Target, a cysteine methyltransferase from Chloroflexota: MNEQAASPELPLYERIYALVCQIPPGRVATYGQIANIVGGCSARLVGYAMAALRNMERPEVPWQRVINRSGKISIHDPIGKYHQRELLEQEGVYFDRNDQIDFKEFGWLGPP

Starting design, a 64-residue minibinder: MTEEERKKLEAKEEFINWVEGPGGPKSPYEDPERAMRIGDRLYEKYKELNPDDDLDDYFFDDDD

Predicted structure:
Amino acid sequence: MNEQAASPELPLYERIYALVCQIPPGRVATYGQIANIVGGCSARLVGYAMAALRNMERPEVPWQRVINRSGKISIHDPIGKYHQRELLEQEGVYFDRNDQIDFKEFGWLGPP
Amino acid sequence: MTEEERKKLEAKEEFINWVEGPGGPKSPYEDPERAMRIGDRLYEKYKELNPDDDLDDYFFDDDD
């Protein structure tokens, strides 16, 4: 039997990644939402964890589904920003004229 | 641009370049406390020098 949800032994980054993996395709969450559910970390640490994926072979972690609380992609680099947008658009996420995602339509409500 | 404005811009760019650049956050097998220490130092310097900037465009701050 596996009780990973109750195990305190997972490193913080692994708990963040495990939660992000639960975001369904076509839904988005904020850095703060992830931090609040995981606990013991800040929205900024969640952001650092997403950025760290650049150097990892963890293609199963859907980092693209994590955006800022304004409904926008927070990456400054235009190549990275466009890449995240493309991944989200392939999942059916819509960006309005202000490059914002509507959380009422696409926001993840968290795990059951 | 004044010297004060240059310092504000440099602090902003230093934080952003750390997060997105090659010397930034490392794999989860690195020490997350070290990443928090470095990132938070750069973030707090940016925030101190740029109190009116909308940092929500970058990360959610933890007030909520």

The site on the target comprised a helical stretch bearing R44, L45, Y48, A52 and R54, the nearby helical residue Y13, and loop residues including M56, N68, R69, H76 and D77. The starting binder met it with helix 1, a connecting loop, helix 2 and an acidic tail. All structures and binding effects were model predictions, and experiments might show otherwise. Each design was compared with the template, the best design up to that point. Mutations always refer to the binder.

P28→F was a non-event for predicted binding, and the starting design remained the template. In the connecting loop, P28 had rested against target Y13, Y17 and M56. The phenylalanine kept Y13 and reached A52 in place of the others, while binder P25 lost its packing on target Y48. One set of nonpolar contacts appeared to have been traded for another of similar value.

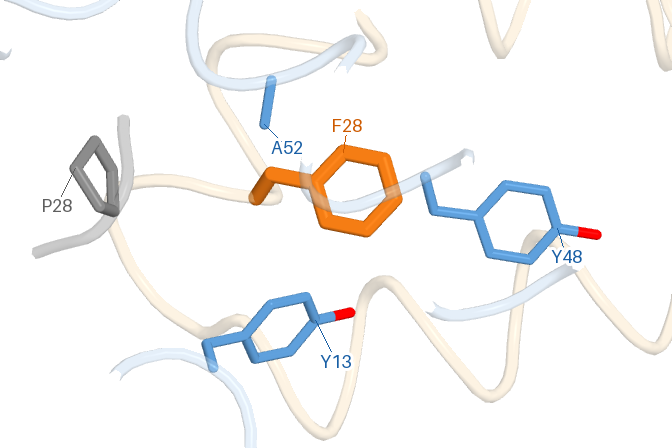
P28→F near target Y13, Y48 and A52, with the old binder laid onto the new pose; in the close-ups, old side chains are gray, new ones orange and target residues blue. Each close-up shows one of several predicted models, with close polar atoms joined by dashes; the text goes by what most predictions agree on, which may be fewer bonds.

Together, V19→I, E20→N and P25→L pushed predicted binding sharply downward. In the template, V19 in helix 1 and P25 in the loop both lay against target Y48. E20 packed on target I75 and H76 and hydrogen-bonded to the backbone of H76 and D77, which the shorter, neutral asparagine might have struggled to do. The variant could not be placed reliably on the target, and no single mutation could be blamed.

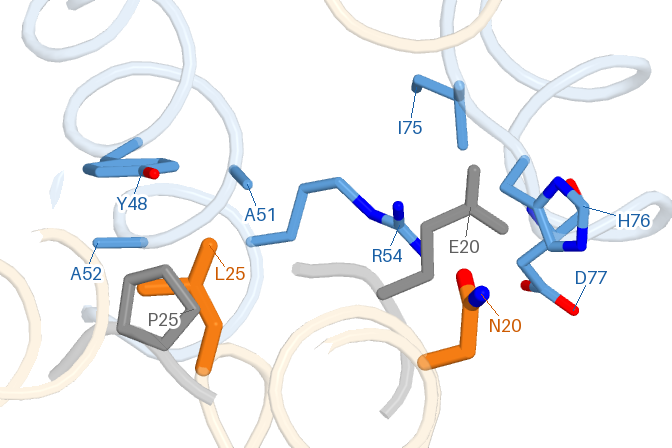
E20→N and P25→L, shown with target Y48, A52, R54, I75, H76 and D77.

Applied to the template, K12→I, F15→L and S27→E were predicted to disfavor binding strongly. In helix 1, K12 had only grazed target H76, whereas F15 had packed on Y48; S27 in the loop had touched target M56. Removing an aromatic partner of Y48 or placing a charge beside methionine could each have been costly, but the binding geometry became too uncertain to say.

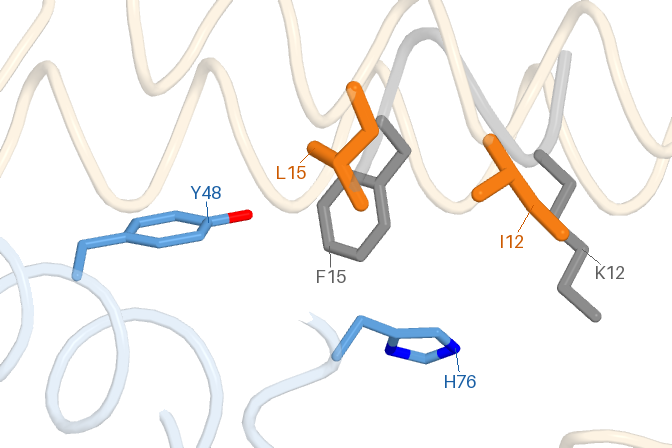
F15→L and K12→I near target Y48 and H76, with the variant laid onto the template's pose.

V19→F was a predicted loss for binding. The valine had packed on target Y48, and its backbone had hydrogen-bonded to R54. No dependable pose emerged for the variant. Because phenylalanine is also hydrophobic, the likelier problem was a rigid ring too bulky for the space beside Y48.

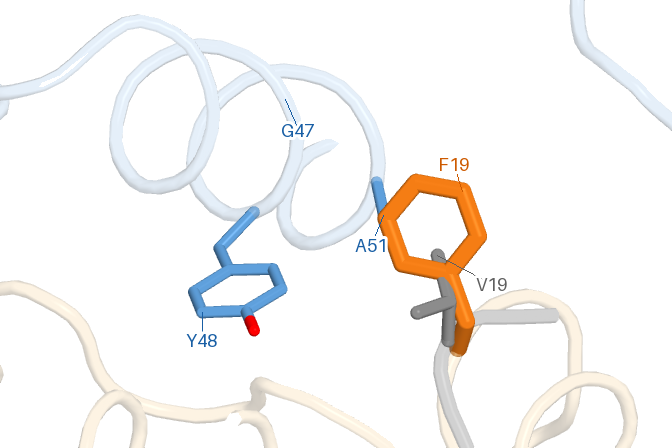
V19→F beside target G47, Y48 and A51.

E20→R drove modelled binding steeply downward and left the binder's placement unresolved. A glutamate carboxylate can accept hydrogen bonds from backbone NH groups, which plausibly accounted for its hold on target H76 and D77. Arginine's side chain is a donor, and it would also have brought a positive charge close to target R54.

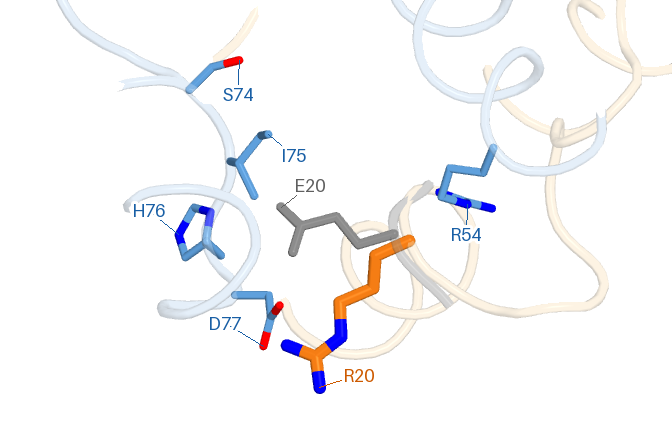
E20→R with target R54, I75, H76 and D77, the variant laid onto the template's pose.

The combination of K26→E, P28→F and Y43→I was predicted to favor binding and became the template. K26 in the loop had made only marginal contact with target A52, whereas E26 packed on A52, N55 and M56 and hydrogen-bonded to N55. F28 merely brushed target Y13, and I43 in helix 2 packed on target R44 as the tyrosine had. Nearby, binder P25 gained a backbone hydrogen bond to target Y13, Y29 settled against that same tyrosine, and P32 reached target L45. Binder G39 lost its backbone hydrogen bond to target Y48. The contacts suggested a better-seated loop, but neither K26→E nor Y43→I was tested alone, so the gain belonged to the set.

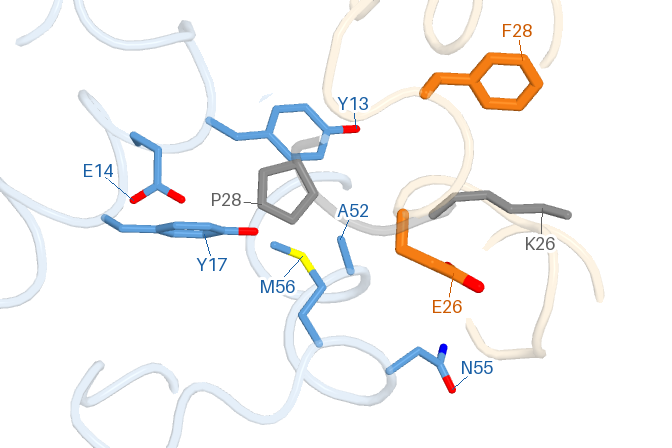
K26→E and P28→F with target Y13, E14, Y17, A52, N55 and M56.

P25→E was a large loss for predicted binding, with no trustworthy pose. The proline had packed on target Y48 and A52 while its backbone bonded to Y13. Its ring offered a compact nonpolar surface and restrained the loop, and a flexible, charged glutamate probably did neither.

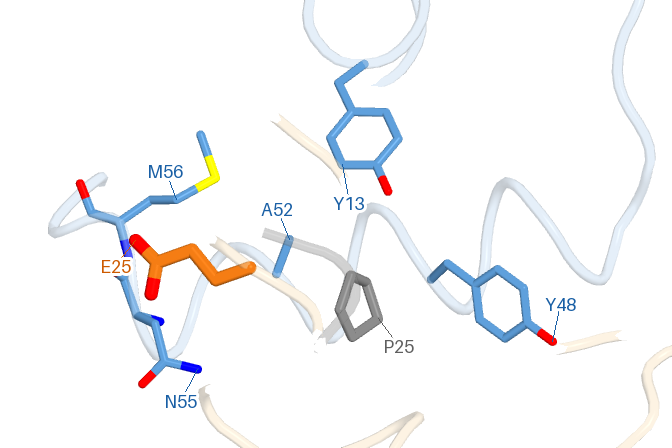
P25→E near target Y13, Y48 and A52, with the variant laid onto the template's pose.

A35→V moved computed binding downward. The alanine in helix 2 had lain just within reach of target Y13 and Y48, and the valine packed directly on Y48. Binder P25 gained contact with target A51, and F28 with Y13 and L45. However, binder F15 lost target Y48, E26 lost A52, and P25 lost its hydrogen bond to Y13. The added bulk seemed to have made its own contact at the expense of its neighbors' fit.

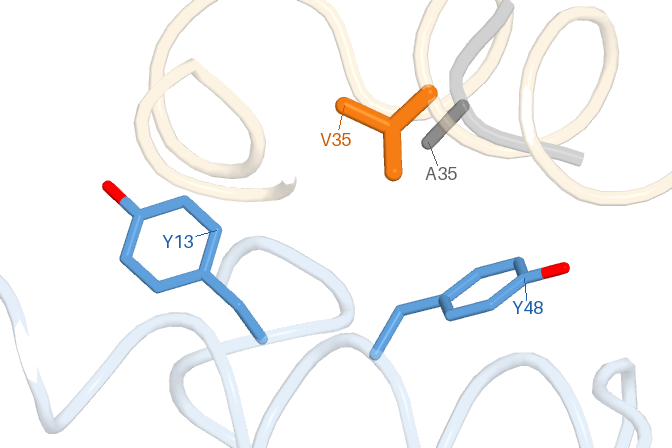
A35→V with target Y13 and Y48.

Introduced into the template, E20→Q strongly disfavored predicted binding. In this template, E20 formed a salt bridge with target R54 as well as its hydrogen bonds to the H76 and D77 backbone. Glutamine has nearly the same size and shape, yet the variant had no well-defined position on the target. This implied that the charged carboxylate mattered, and that length and polarity were not enough.

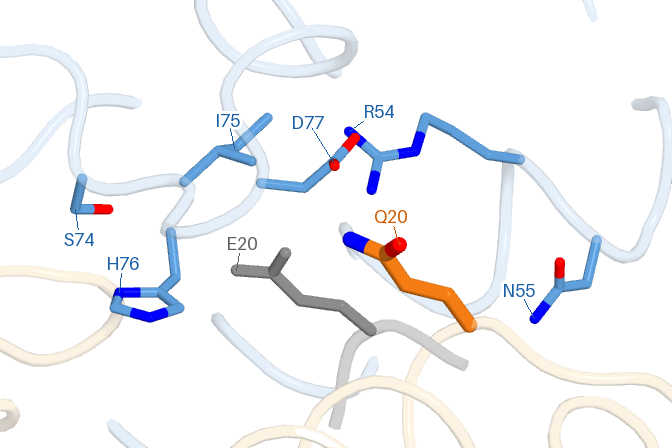
E20→Q among target R54, S74, I75, H76 and D77.

E20→P was computed to be a major loss for binding, again without a reliable pose. Proline could reproduce neither the salt bridge to target R54 nor the side-chain hydrogen bonds to the H76 loop. It might also have distorted the end of helix 1, although the glutamine result suggested that losing the carboxylate was sufficient.

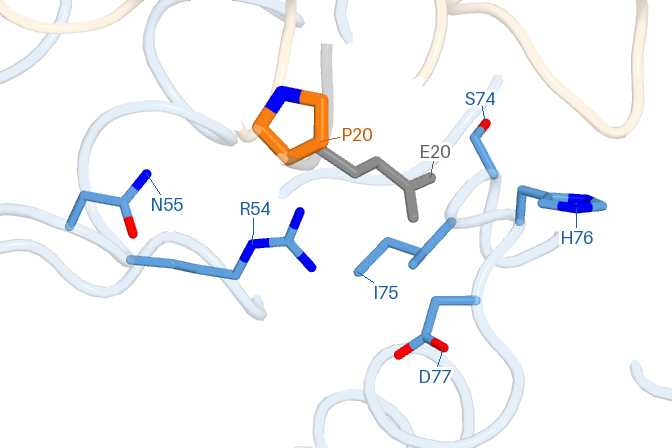
E20→P with target R54, I75, H76 and D77.

E20→R, now made on the template carrying E26, F28 and I43, pushed predicted binding far downward. As before, the complex could not be modelled with confidence. The additional loop contacts evidently did not compensate for replacing the acidic partner of target R54 with a like charge.

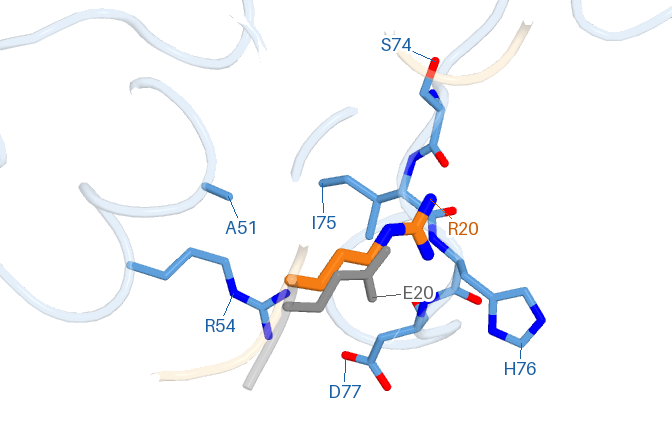
E20→R near target A51, R54, H76 and D77, with the variant laid onto the template's pose.

Applied together, G21→N, F28→N and I43→Y were predicted to disfavor binding heavily. In the loop, G21 had only skimmed target N55 and F28 had only skimmed Y13; I43 in helix 2 had packed on target R44. The variant gave no credible pose, and these modest contacts did not explain so large a drop. Tyrosine at 43 had been compatible with the starting interface, so a change in loop conformation, perhaps from losing the glycine, was a possible but unproven cause.

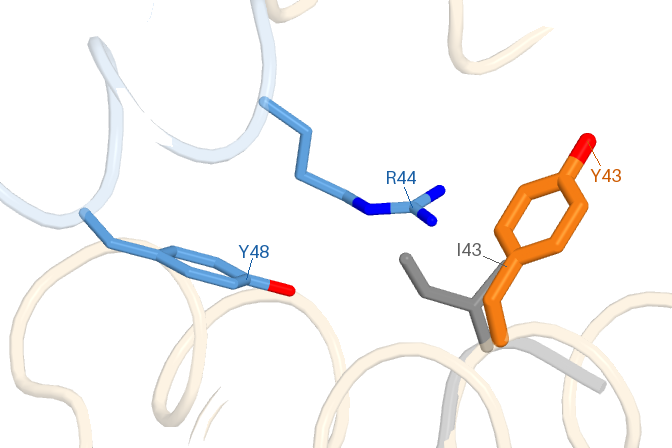
I43→Y beside target R44 and Y48, with the variant laid onto the template's pose.

M36→Q was a gain for predicted binding and was carried forward in a new template. The methionine in helix 2 had packed on target R44, L45 and Y48. Glutamine retained L45 and added a hydrogen bond to target S42, while binder D40 gained backbone and side-chain hydrogen bonds to target Y48. An amide of similar length apparently suited this partly polar patch better, and may have left room for D40 to approach the tyrosine.

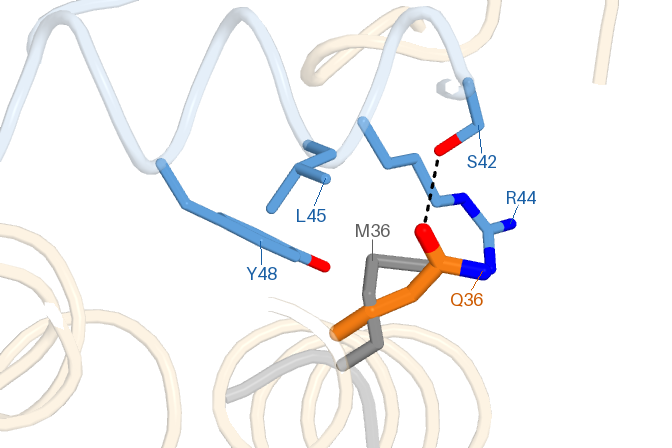
M36→Q with target S42, R44, L45 and Y48.

V19→L pushed modelled binding upward, and this design became the template. By this stage V19 made only glancing contact with target Y48 and A51, whereas leucine packed on both. In the tail, binder D56 gained a hydrogen bond to target S70 and D62 lost contact with target G32. Leucine probably supplied the reach that valine lacked without the rigid bulk of phenylalanine. The earlier isoleucine had come with other mutations and could not be judged separately.

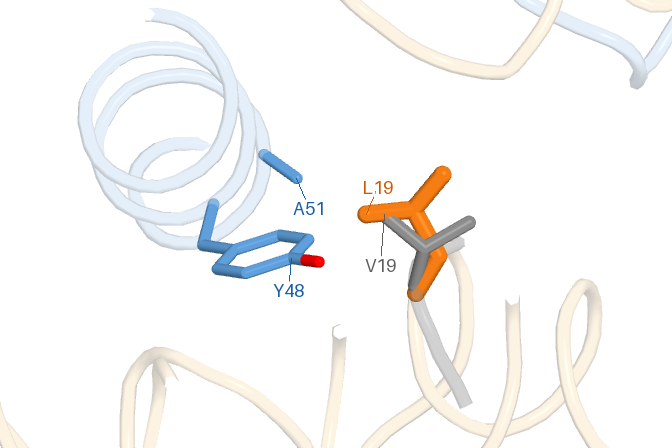
V19→L beside target Y48 and A51.

Made on that template, E44→A disfavored predicted binding. Binder E44 in helix 2 had formed a salt bridge with target R44, and the alanine kept no persistent contact with the target. Binder D56 also lost its hydrogen bonds to target N68 and S70. The charge pair thus seemed to contribute directly and possibly to help position the tail.

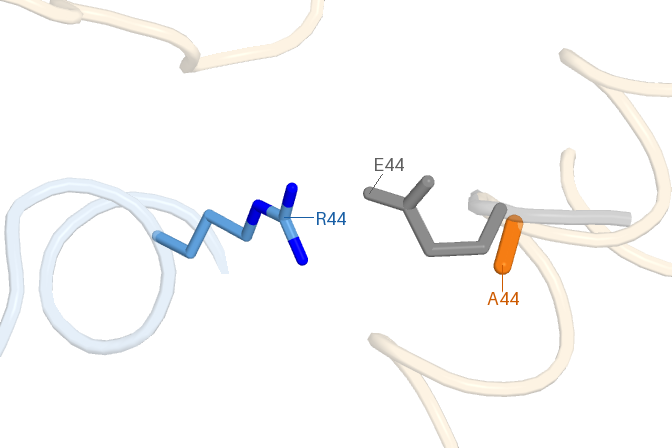
Binder mutation E44→A with target R44.

P25→Q, E26→M and A35→V together were a large predicted loss for binding, and the template was retained. Q25 packed on target A51 and A52 and hydrogen-bonded to the A51 backbone, but lacked the proline's contacts with Y13 and Y48. M26 made no lasting contact where E26 had engaged target A52, N55 and M56. V35 again packed on target Y48. Binder F28 gained target Y13, L45 and A49, while Y29 lost its packing on target P11 and E14 and its hydrogen bond to E14. The loop appeared to have shifted to a poorer arrangement. A35→V had been unfavorable alone in an earlier template, but each mutation's share here was unknown.

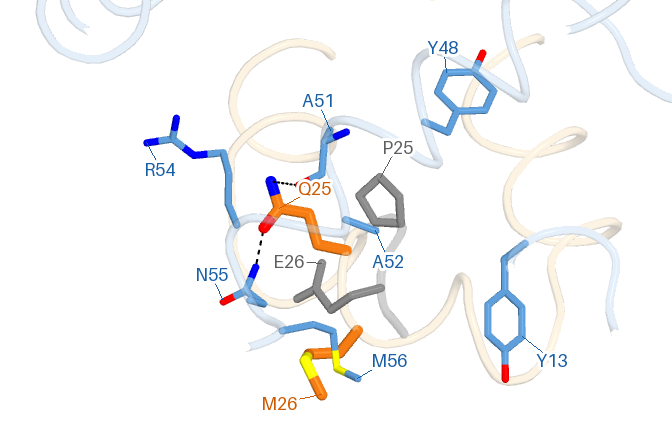
P25→Q and E26→M with target Y13, Y48, A51, A52, N55 and M56.

The best design overall carried V19→L, K26→E, P28→F, M36→Q and Y43→I. It had a confidently modelled interface and was predicted to bind far better than the starting design.

Final design: MTEEERKKLEAKEEFINWLEGPGGPESFYEDPERAQRIGDRLIEKYKELNPDDDLDDYFFDDDD

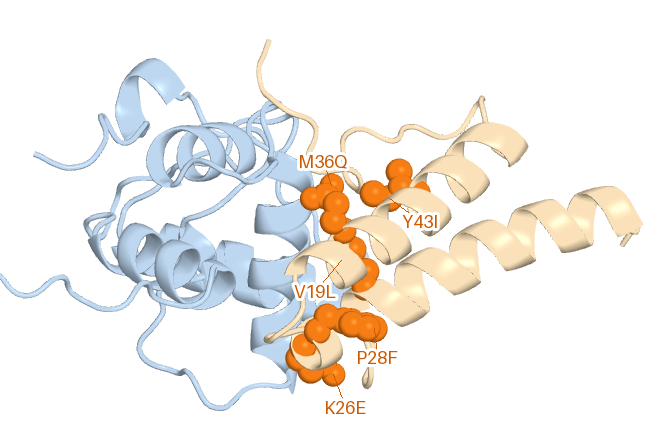
The whole final complex, with the target in pale blue, the binder in pale orange and the side chains that differ from the start as orange spheres.

For this target, the predictions most consistently favored glutamate at binder position 20, beside target R54 and the H76–D77 backbone; glutamine, proline and arginine were all strongly disfavored. They also favored acidic partners for target R44, shown directly for binder E44 and echoed by the salt bridges of D40 and D61. The tail further placed F60 against target Y31, R44 and Y48 and paired D64 with target R69, although no tail residue was mutated.

Around target Y48, the predictions favored nonpolar side chains of the right size: leucine at binder position 19, proline at 25 and a small alanine at 35, alongside the untested W18. Glutamine was preferred to methionine at 36, where it could hydrogen-bond to target S42. E26, facing target N55, and I43, against target R44, were supported only as part of a combination, and proline and phenylalanine performed alike at 28. The changes to avoid, on these predictions, were removing the carboxylate at 20 or 44, replacing P25 with a charged residue, and crowding target Y48 with phenylalanine at 19 or valine at 35.